# Designing a helical minibinder against a Psychrobacter DUF4411 protein

The surface covered by the binder is a largely helical face of a DUF4411 family protein from an unclassified Psychrobacter. It combines a patch of aromatic and aliphatic side chains with charged and polar neighbors, and the 93-residue binder meets it with its first and third helices. All structures and binding effects described here are computed rather than measured, and may be mistaken.

Target: MRYVLDTNVFLEANKRYYGLDFCPVFWEWLRDHENKGNLYSIRSVYDELKDFGDELADWVKQYSYYFHSESDNACQENFKIIANLCQRKYNLGHKKNINFLGSADPWLIARAMTDGSTVVTEERYKLQGEKILIPNICHELGVDYINTFELLREFDDCFK

Starting binder: NSSKDFRQLRALLFLALVQLDELFLRLRAASDSSSSSSSSSSSSRLFRKISRTLRRIKKVLKAMQRIIDNDDDDDDSSSDFKKFLRRMKNYVQ

Mutations always refer to the binder. Each mutant is made from, and compared with, the best design so far, called the baseline.

1. The affinity forecast for R10D/A11L/F14Y is a steep decline, with no reliable placement on the target. In the baseline's first helix, R10 rests on target W107, A11 on L101, and F14 among Q76, F79, K80 and W107. A carboxylate, extra bulk or a hydroxyl could each disturb this largely nonpolar fit.

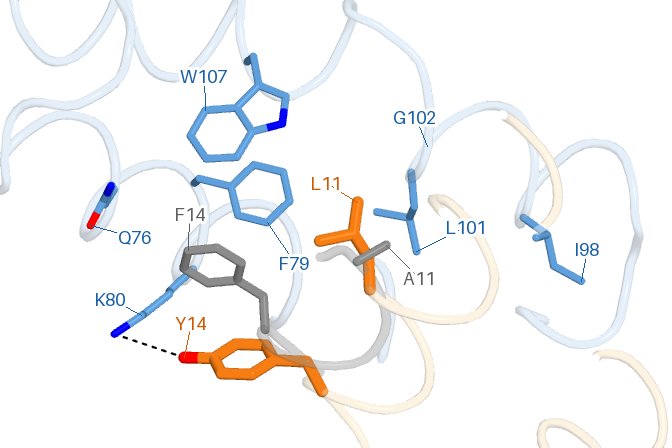
F14Y and A11L near target F79, L101 and W107, with old side chains gray, new ones orange and target residues blue. These views use one predicted model apiece and draw its polar contacts as dashes; the text goes by what most predictions agree on, which may be fewer bonds.

2. Modeled next is R7Q/V18D/R87Y, which appears to impair binding severely, leaving the complex uncertain. Binder R7 hydrogen-bonds to target S44 and forms salt bridges with D47 and E70, which neutral glutamine cannot do. The mutant also puts a charge where V18 meets target A83 and N84, and replaces R87, which bonds to the target's S71 backbone.

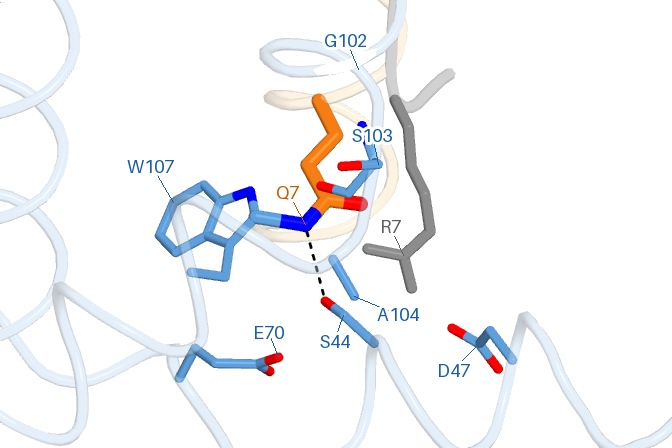
R7Q beside target S44, D47 and E70.

3. For D21E/F84W/R87K, the prediction is that binding worsens. Binder E21 keeps the salt bridge to target K80, W84 adds a hydrogen bond to Q76, and K87 bonds to N73 instead of the S71 backbone. These contacts do not readily explain the decline.

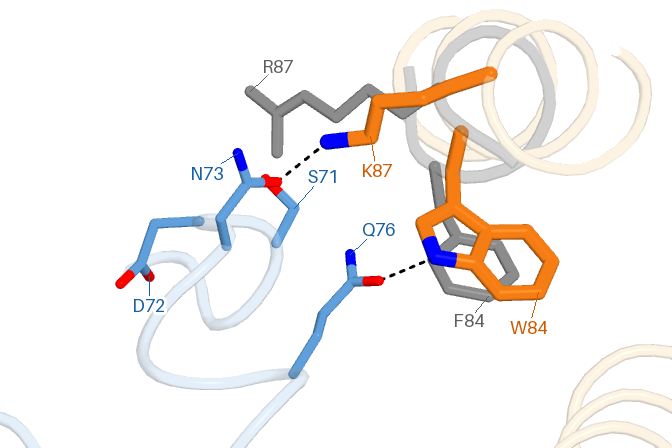
R87K and F84W near target S71, N73 and Q76.

4. Predicted affinity for R7H/R10F/F84N falls far below the baseline, and no dependable complex emerges. Histidine at binder position 7 is shorter than arginine and mostly neutral, probably a poor partner for target D47 and E70. F10 brings a rigid ring to the site beside target W107, while N84 removes the ring that lay against Q76.

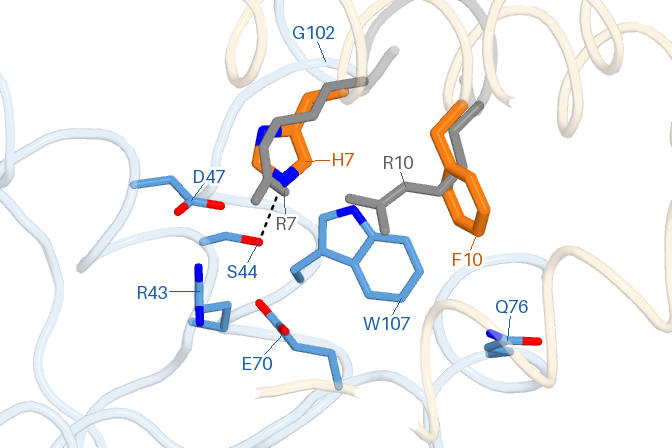
R7H and R10F near target D47, E70 and W107.

5. The model of A11M/D21Y/S77E suggests greatly weakened binding and gives no trustworthy arrangement. Methionine may crowd target L101, and tyrosine forfeits the salt bridge to K80. In the third helix, binder S77 hydrogen-bonds to target D47, so glutamate there could bring like charges together.

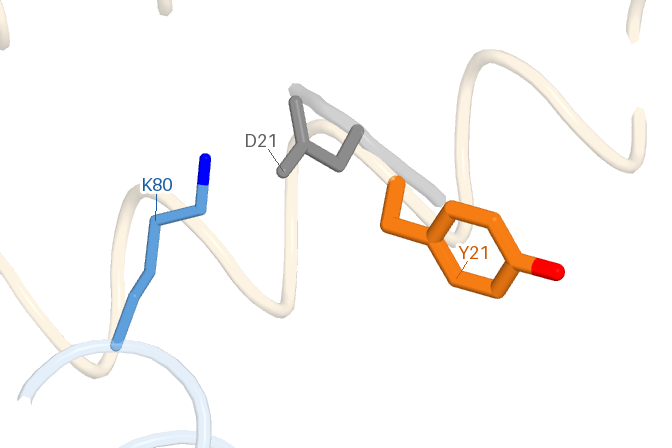
D21Y near target K80, with the mutant laid onto the baseline's pose.

6. With Q8R/L12A/D76E, predicted binding improves, and this mutant becomes the baseline. Binder Q8 only grazed target I98 and N99, whereas the longer R8 lies against I98 and hydrogen-bonds to N99. A12 gives up most of leucine's contact with I98, and E76 preserves the packing and salt bridge with R43. Elsewhere, binder D80 gains contact with target S71 and F14 loses Q76. R8 plausibly contributes, but is not tested alone.

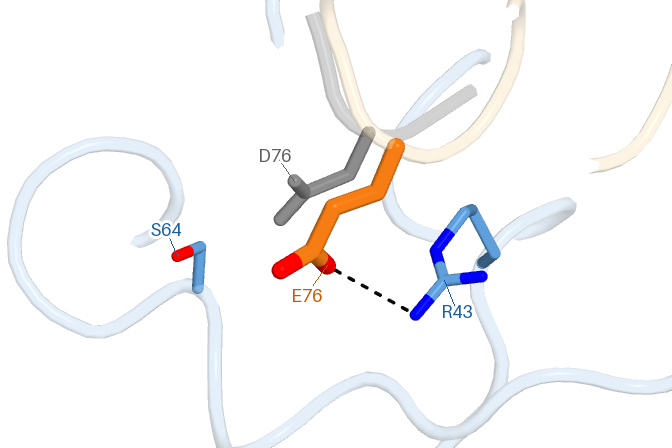
D76E near target R43 and S64.

7. The affinity estimate for R7K/R10L/K89R drops sharply, and the binder's position becomes unclear. Lysine retains R7's charge but lacks the broad guanidinium group that links target S44, D47 and E70. Position 10 borders target W107, and binder K89 had no persistent contact to lose.

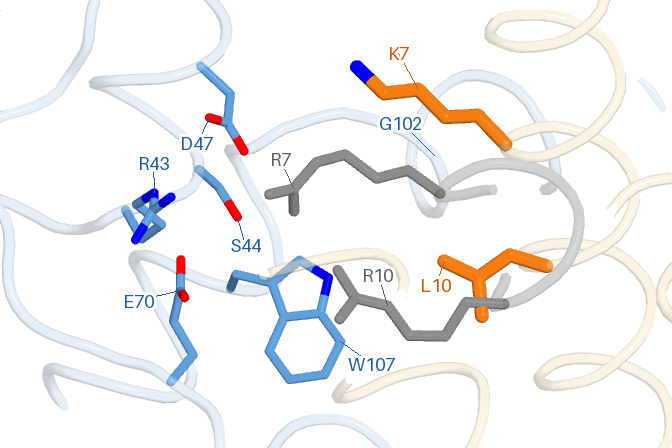
R7K and R10L near target S44, D47, E70 and W107.

8. R10L/R87N/M88H, when modeled, appears to enhance binding, and it is carried forward as the baseline. Binder L10 takes over the contact with target W107, a natural pairing of nonpolar groups. N87 keeps a hydrogen bond to N73 while surrendering those to S71 and Q76, and H88 now bonds to Q76, which methionine scarcely reached. Binder F14 also regains Q76, and S3 settles against D47. Since L10 is tolerated here, R7K becomes the likelier cause of mutant 7's decline.

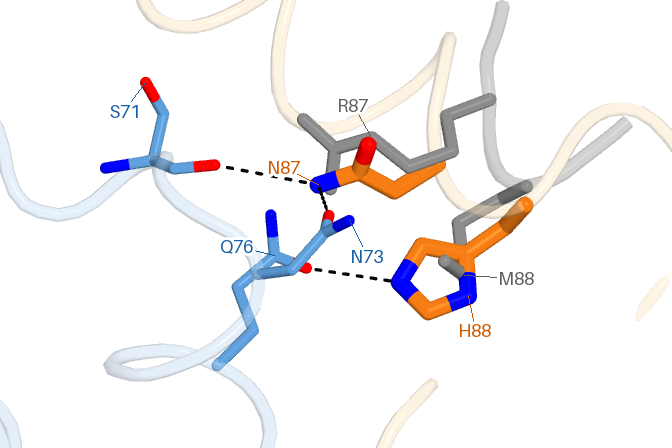
R87N and M88H near target S71, N73 and Q76.

9. The computed consequence of L15T/E76A/S77N is that binding worsens greatly, with no credible docking. Binder L15 nestles among target Q87, I98 and L101, a space that small, polar threonine probably fills poorly. Alanine shortens the side chain lying against target R43, and asparagine alters the hydrogen-bond partner of D47.

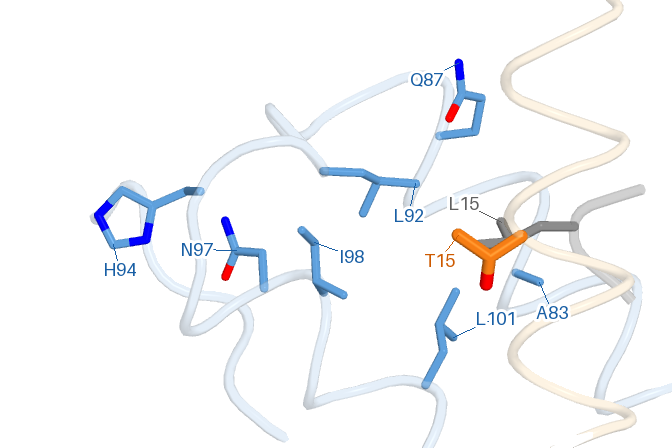
L15T near target Q87, I98 and L101.

10. Expected affinity for S3A/K83D/Y91F is far below the baseline, and the binding mode is unresolved. Binder S3 touched target D47 and K83 touched S71, while Y91 made no lasting contact. Reversing the charge at position 83 may be costly so near the target's acidic E70.

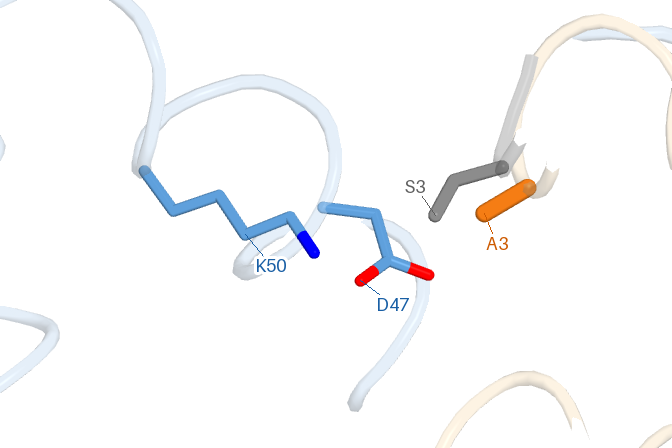
S3A near target D47 and K50.

11. In the model, S3A/R52L/Y91F appears to impair binding heavily. A complex still forms, but A3 loses target D47, and binder D80 and K83 no longer rest on R43 and S71. Positions 52 and 91 remain out of steady contact. S3A and Y91F both recur from mutant 10, so either could be responsible.

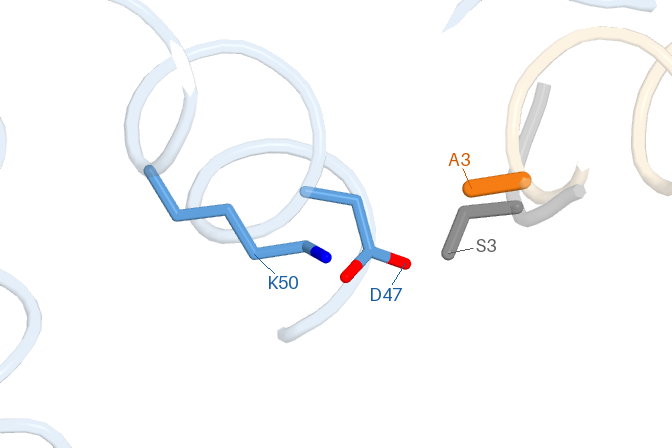
S3A beside target D47 and K50.

12. For N1S/L10M/N87R, predicted binding holds about level, and the baseline stays. Binder position 1 still only brushes target D51, M10 keeps the contact with W107, and R87 restores hydrogen bonds to S71 and Q76. Binder D75 gains a salt bridge to target K50, but R7 and F84 lose E70, and K83 loses S71. The gains and losses may cancel.

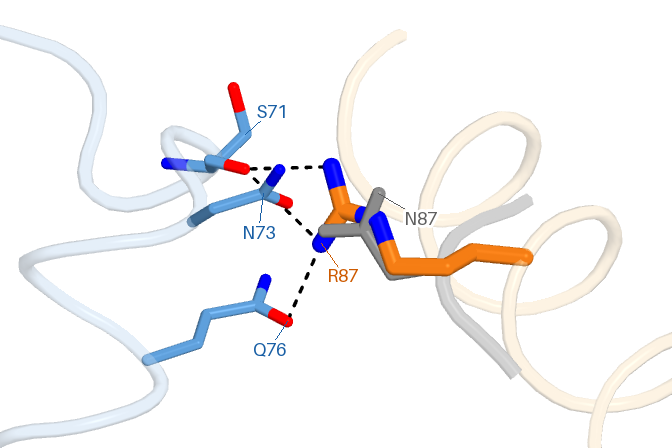
N87R near target S71, N73 and Q76.

13. The affinity prediction for R7K/S31E/S35A is a large decline. Binder K7 still bonds to target S44 and E70 and now touches G102, but the salt bridge to D47 disappears. Binder S3 and S77 lose D47 as well. Because positions 31 and 35 have no steady target contact, the simplest inference is that arginine organizes this acidic site better than lysine.

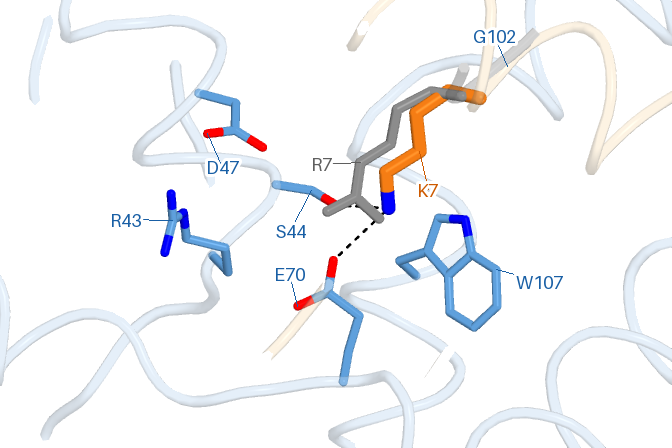
R7K near target S44, D47, E70 and G102.

14. Modeling S3D/F14Y/F81V points to badly impaired binding, without a believable complex. Aspartate replaces a serine lying against the like-charged target D47, and valine shrinks a residue that only skimmed it. As in mutant 1, tyrosine adds a hydroxyl that may be hard to accommodate near target F79 and W107, though other mutations accompany it both times.

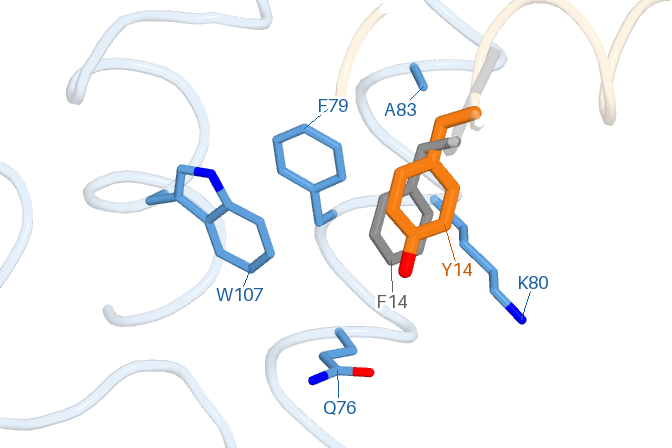
F14Y among target Q76, F79, K80 and W107.

15. With R7A/L17R/Q19K, predicted binding worsens drastically, and the binder cannot be placed with any assurance. Alanine can make none of R7's side-chain bonds to target S44, D47 and E70. Binder L17 and Q19 made only glancing contact with target K80 and Q87, and R17 could add repulsion from K80.

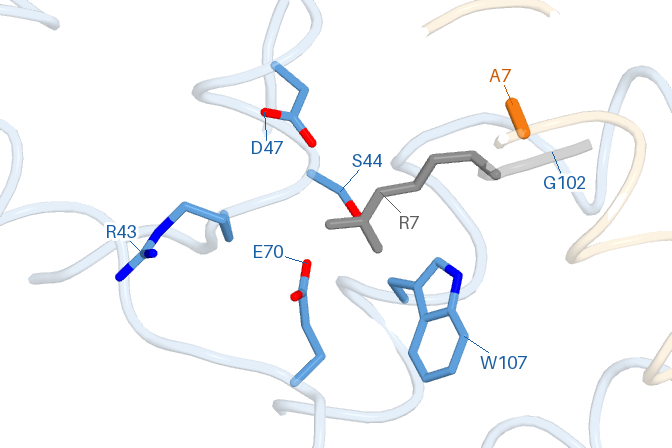
R7A near target S44, D47 and E70, with the mutant laid onto the baseline's pose.

The best design overall is mutant 8, which carries Q8R/R10L/L12A/D76E/R87N/M88H. It is predicted to bind far better than the starting binder, through a confidently modeled interface.

Final binder: NSSKDFRRLLAALFLALVQLDELFLRLRAASDSSSSSSSSSSSSRLFRKISRTLRRIKKVLKAMQRIIDNDDDDDESSSDFKKFLRNHKNYVQ

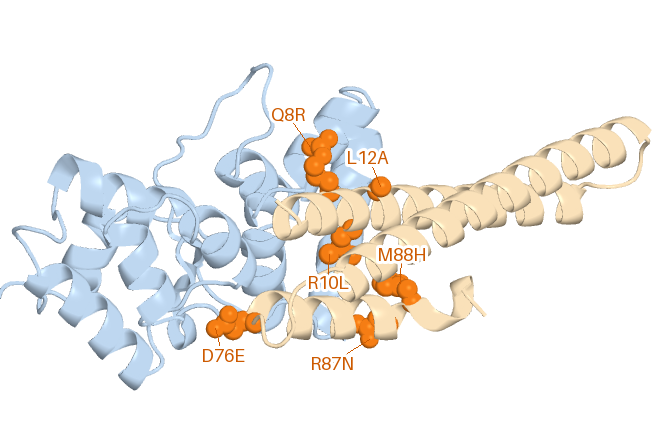
The final complex, with the target pale blue, the binder pale orange and side chains that differ from the start as orange spheres.

Against this target, the predictions favor a first helix with arginine at position 7, facing target S44, D47 and E70. Every mutant that replaces it, even with lysine, fares far worse, although none changes it alone. Nonpolar binder residues cover the neighboring patch: leucine or methionine at 10 against W107, a small A11 against L101, F14 against F79 and W107, L15 against I98 and L101, and V18 against A83.

Around this core, the favored design places binder R8 at target I98 and N99, acidic D21 at K80, and acidic E76 and D80 at R43. Small polar S3 and S77 flank target D47, K83 and F84 lie against S71, and N87 and H88 hydrogen-bond to N73 and Q76. The predictions, drawn from combined mutations, argue against new acidic residues near target D47 and E70, extra bulk at binder position 11, and polar substitutions at 14, 15 and 18.